Q: What surface of the target does the binder cover?

A: A largely helical patch, mixing acidic and hydrophobic side chains, on a Bacteroides protein annotated as a large polyvalent protein-associated domain-containing protein. The binder is a nanobody. All structures and binding effects here are computed, not measured.

Q: Here are the sequences, numbered sequentially along each chain rather than by an antibody scheme.

Target: MKKEQIDWQAYRKELLSSLSNERLWSLGCPSGENFHLENIADLEDEIAAIDRGDFDMILEKHEEFPELFDDCLLSDSDFPTTISNNPGEN

Starting nanobody: QVQLQESGGGLVQPGGSLRLSCAASGFTLSKYKSRWYRQAPGEEREFVAFISSGGGNTNYADSVKGRFTISRDNGKNTLYLQMNSLKPEDTAVYFCVAQYFSRKESWGQGTQVTVSS

Here is the predicted structure of the unmutated complex.
């Protein structure tokens, strides 16, 4: 997975949505059982990495799970020949 | 396919020990956050233990702290729960859970632990 193929703002938005959920779930947990705090820390780390431009950290972390980015791919730039109405041969 | 298979449950006397295993297939377990849950008859599932993907952070429910230990063997792609000083209150079906990052959790089918005289 190349970092240029990913819509990092769309991915960031997914991270923010997940973070909002984890924070809500954390409020309902007893203190000794609150694994949501680990999830919160993981999400915050990646949001911070996006904000500082460290996309390589995120790609290395998720090397074995590239489908994580499936909903965040830059479809318009994936195939430059698509803009020219290539009929699909080669 | 992400699959988790628990084993090691059984009948044990109070004060005894058991070690539960959770073998993972279709993924690298050390990249996942892992947890153990348990469920007694007629009760909701209860958190037992957590281990971070890197292994550097663990958490335990207060009811098992000091008696149970979560660990992972990356060479065997297997999660463990060492249960010492078992009490009748620990009787439950125990489930391992793996979660990649913030994605949907994968659950095993459970293994029965019964602590009884």

The first round swaps in F50I, where the binder's CDR2 phenylalanine lies against target F35 and E38. What happens?

A: It is expected to be a weaker binder than the start. No reliable pose emerges; branched isoleucine probably cannot reproduce the ring's flat contact.

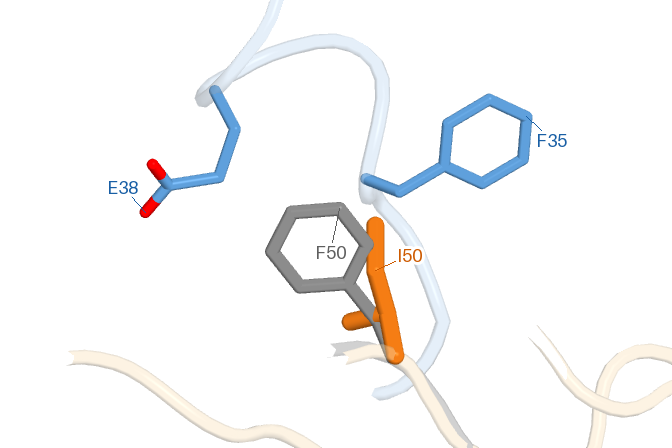
F50I near target F35 and E38, with the old side chain gray, the new one orange and target residues blue. These views use one predicted model apiece and draw its polar contacts as dashes; the text goes by what most predictions agree on, which may be fewer bonds.

Q: R103, in CDR3, touches target L68 and hydrogen-bonds to its backbone. What about R103L?

A: The calculation disfavors it. Its placement is uncertain, but leucine's side chain cannot make that hydrogen bond, which may explain the loss.

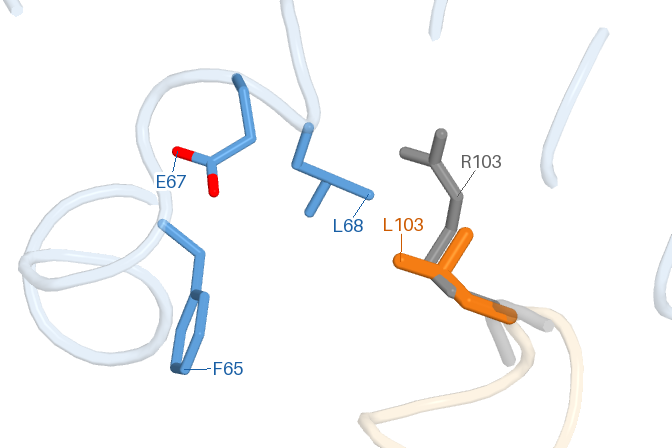
R103L beside target F65, E67 and L68.

Q: F101, also in CDR3, nestles among target L15, D42, L43, E46, K61 and H62. How does F101W fare?

A: A weaker binder is expected, with no dependable pose. Tryptophan may fit poorly in so enclosed a space.

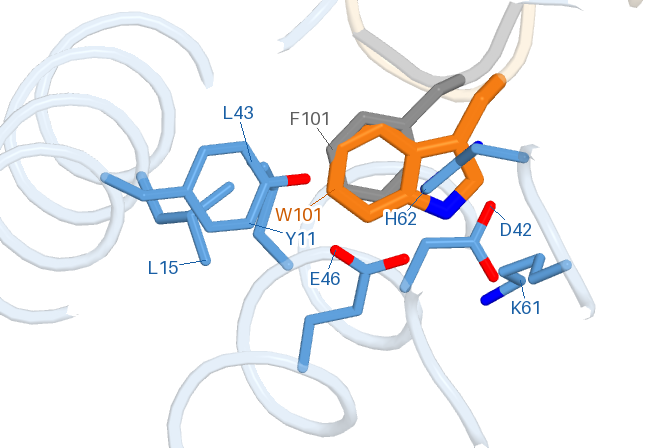
F101W among target L15, D42, L43 and H62.

Q: N57V replaces a CDR2 asparagine that hydrogen-bonds to target E38. What follows?

A: Predicted binding is about unchanged, so the starting design stays. Valine only grazes E38, suggesting that the bond contributes little.

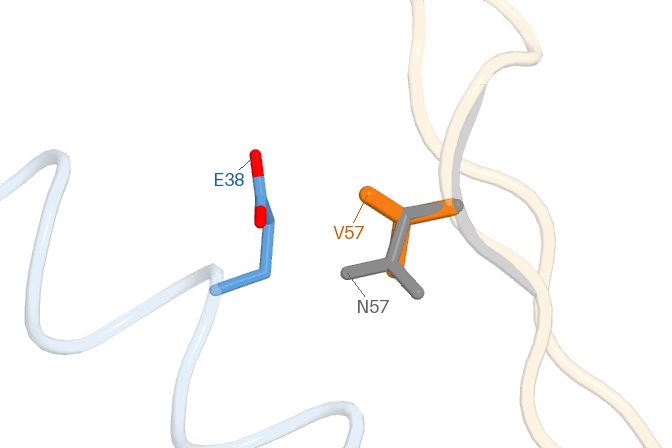
N57V beside target E38.

Q: Back at the ring against target F35 and E38, what does F50K do?

A: It is strongly disfavored, and the binder finds no convincing position. Lysine could in principle pair with E38, but that apparently cannot replace aromatic packing.

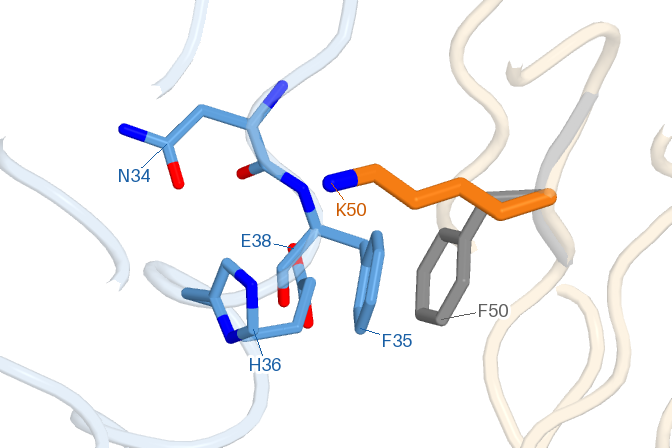
F50K near target F35 and E38.

Q: S102, in CDR3, rests on target L43. And S102N?

A: This is expected to be a stronger binder and becomes the best design so far. Asparagine keeps the L43 contact and hydrogen-bonds to target S18, probably thanks to its longer reach. Binder F101 also picks up target L68, while binder K33 loses a salt bridge to target D42.

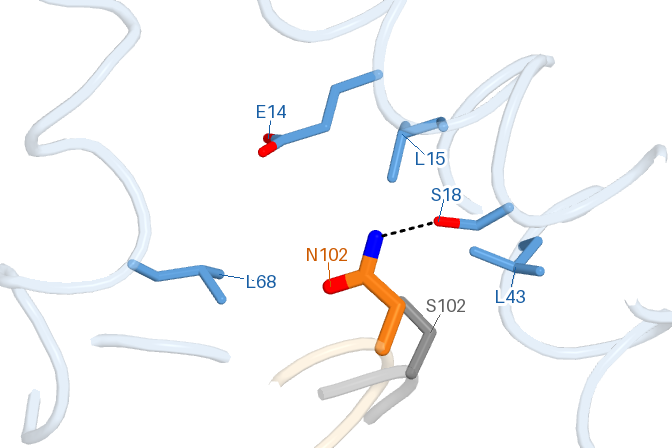
S102N with target S18 and L43.

Q: With N102 in place, F101 touches target L15, D42, L43, E46, H62 and L68. What comes of F101N?

A: Expect a much weaker binder. No pose is trustworthy, but a small polar amide would presumably leave the ring's space poorly filled.

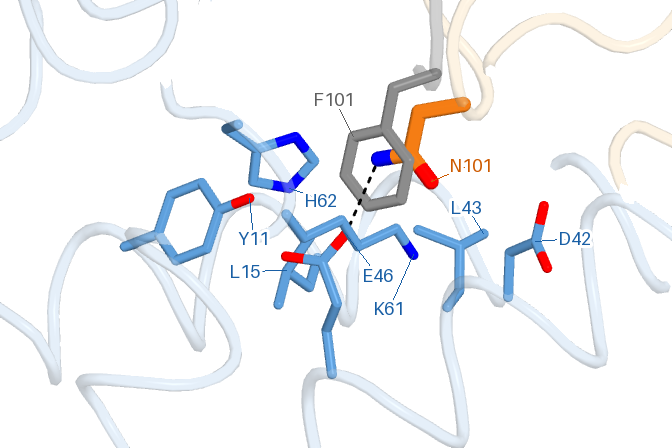
F101N among target L15, D42, L43 and H62.

Q: The binder's K33, in CDR1, hydrogen-bonds to target N39. What about K33E?

A: The calculation heavily disfavors it and gives no firm pose. Glutamate would bring negative charge near target D42, so repulsion is a likely cause.

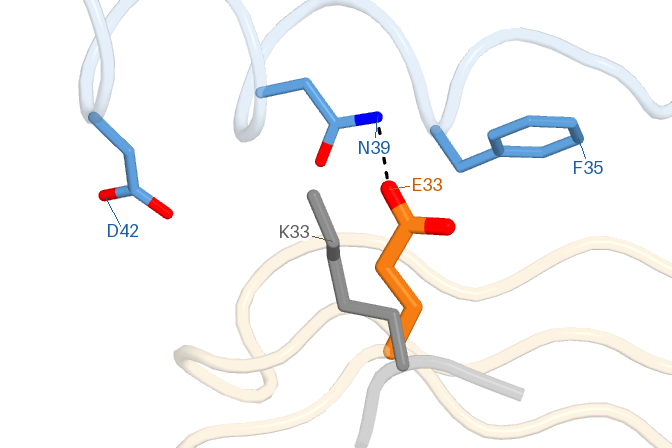
K33E near target F35, N39 and D42.

Q: F50 still leans on target F35. How does F50M do?

A: It is expected to be a far weaker binder, again without a settled pose. Methionine is hydrophobic too, so the three replacements together suggest that the ring itself matters.

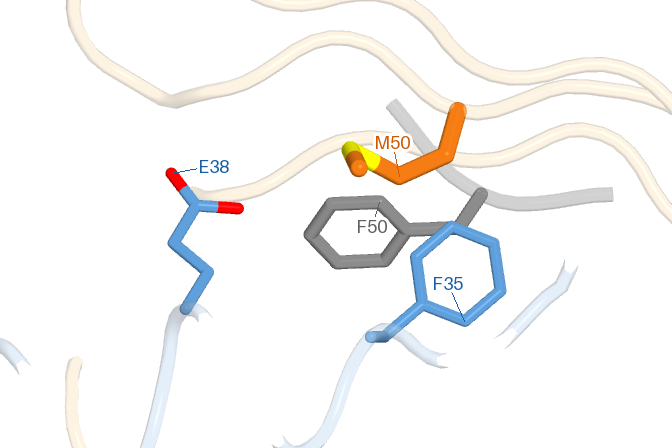
F50M near target F35 and E38.

Q: S52R+F101P changes a CDR2 serine that just brushes target E38, plus the ring lodged by target L43 and H62. What is the result?

A: The pair is strongly disfavored, with no credible pose. Proline removes the ring and constrains the loop, which fits earlier losses at 101, but the arginine's share cannot be separated.

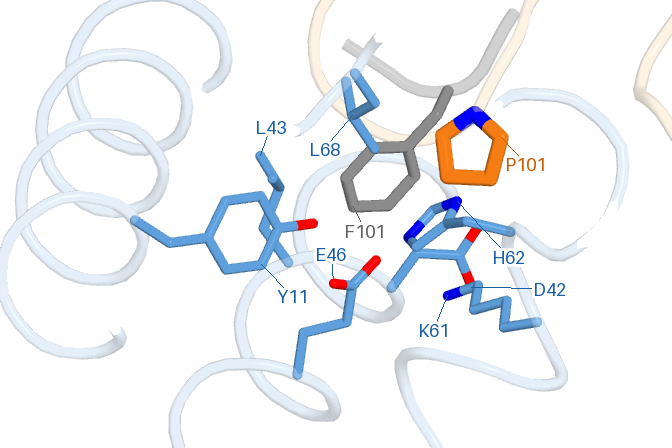
F101P among target D42, L43, H62 and L68.

Q: In R35F+N102S, the binder's CDR1 R35 touches the target's F35, and N102 bonds to target S18. How do they fare?

A: A much weaker binder is expected, and its placement is unresolved. Restoring serine gives up the earlier gain. The new phenylalanine may hurt too, though it is not tried alone on the best design so far.

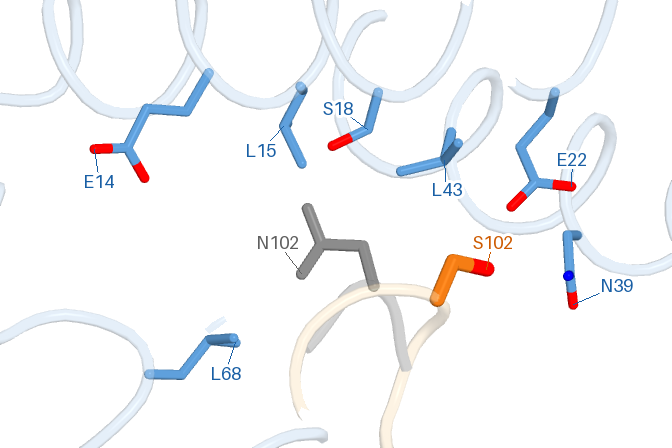
N102S near target S18 and L43.

Q: F101Y+N102S alters the ring by target L43 and H62, and the asparagine bonded to target S18. What then?

A: The calculation disfavors this by a wide margin and offers no reliable pose. Tyrosine's hydroxyl may be hard to accommodate, but the loss of asparagine clouds the comparison.

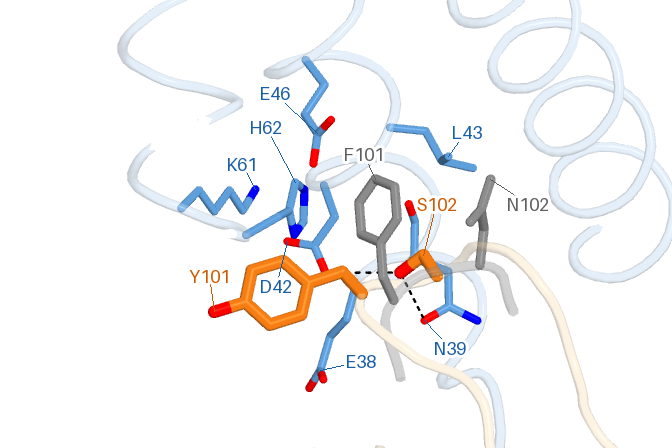
F101Y+N102S near target D42, L43, E46 and H62.

Q: N59, in CDR2, lies against target N34 and F35. What does N59R do?

A: It is favored and takes over as the best design so far. Arginine forms a salt bridge with target E38, hydrogen-bonds to the backbone of target S31 and N34, and lies along E33, N34 and F35. Its length and charge seem to suit this acidic stretch, outweighing lost contacts such as binder N57's bond to E38.

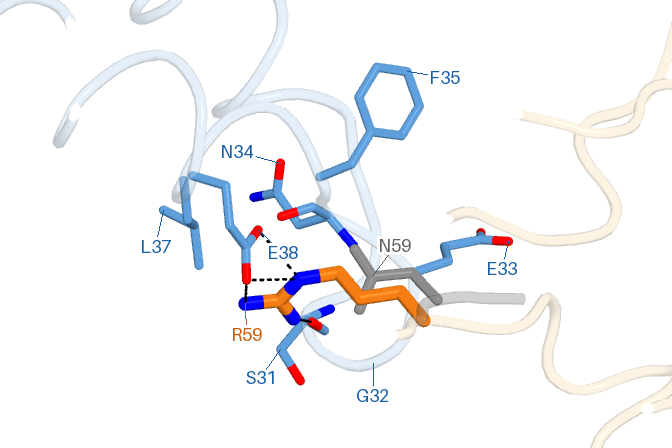
N59R with target S31, E33, N34, F35 and E38.

Q: Now G55D+Y100L. G55, in CDR2, has no lasting target contact; Y100, in CDR3, hydrogen-bonds to target H62 and touches F65. What happens?

A: The pair is expected to be a stronger binder, and both swaps carry forward. D55 makes no lasting contact either. L100 gives up H62 but keeps F65, which binder V2 and F27 now join, while the backbone of binder T28 bonds to target E64. Binder F101 leaves target L15 and D42. The smaller leucine may let the binder settle around F65, though this round alone cannot assign credit.

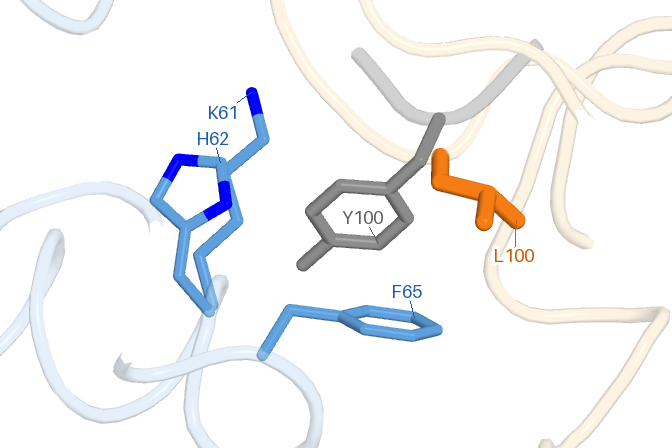
Y100L near target K61, H62 and F65.

Q: L100 touches target F65. What does L100Y do, with D55 retained?

A: It is strongly disfavored. Tyrosine regains the H62 bond and binder F101 returns to target L15, D42 and L43, but the new contacts of binder V2, F27 and T28 vanish. This isolates leucine as important, probably because it permits that arrangement around F65.

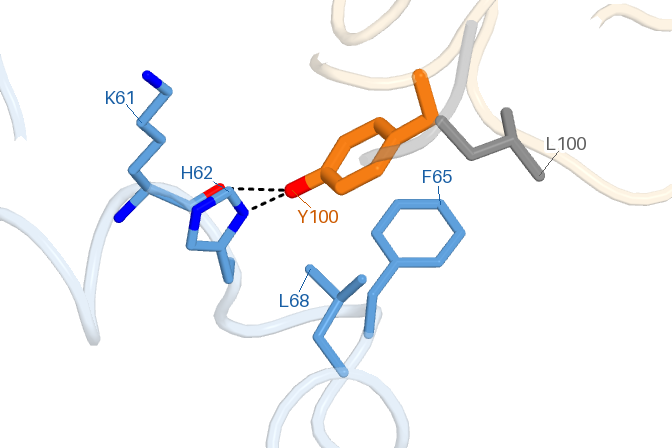
L100Y near target H62, F65 and L68.

Q: The binder's R35 still rests on the target's F35. What about R35P?

A: That is expected to be a far weaker binder. Proline has no steady target contact, binder K33 loses its bond to N39, and binder R59 loses target S31 and E33. Proline may distort the strand that supports this face.

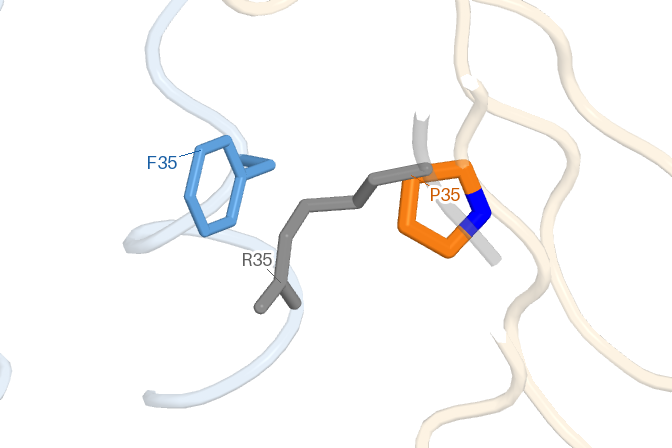
R35P near target F35.

Q: Which design comes out best overall?

A: The one carrying G55D+N59R+Y100L+S102N. It is expected to be a much stronger binder than the start, and its modelled interface is confident.

Final nanobody: QVQLQESGGGLVQPGGSLRLSCAASGFTLSKYKSRWYRQAPGEEREFVAFISSGDGNTRYADSVKGRFTISRDNGKNTLYLQMNSLKPEDTAVYFCVAQLFNRKESWGQGTQVTVSS

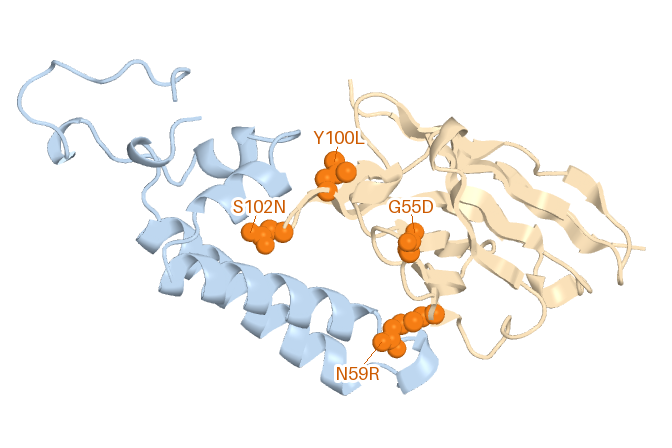
The final complex, with the target pale blue, the binder pale orange and side chains that differ from the start as orange spheres.

Q: What does this target want from a binder?

A: The predictions favor covering two target phenylalanines. Target F35 is met by binder R35, F47, F50 and R59, with an aromatic ring preferred at 50. Target F65 is met by binder V2, F27, Y32, L100 and F101, with leucine preferred over tyrosine at 100. Phenylalanine remains the choice at 101, although its alternatives are tried only alongside Y100.

They also favor positive side chains facing the target's acids: R59 at E38, and K33 at N39 and D42, where the final model again shows a salt bridge. Asparagine is favored over serine at 102, though its S18 bond is not among the final contacts. Position 57 tolerates valine, and D55 has no demonstrated benefit of its own.

The predictions argue against an acid at binder position 33, proline at 35, leucine at 103, and replacing the rings at 50 or 101. They also caution against judging a swap by one hydrogen bond: Y100 makes one that L100 cannot, yet leucine is favored.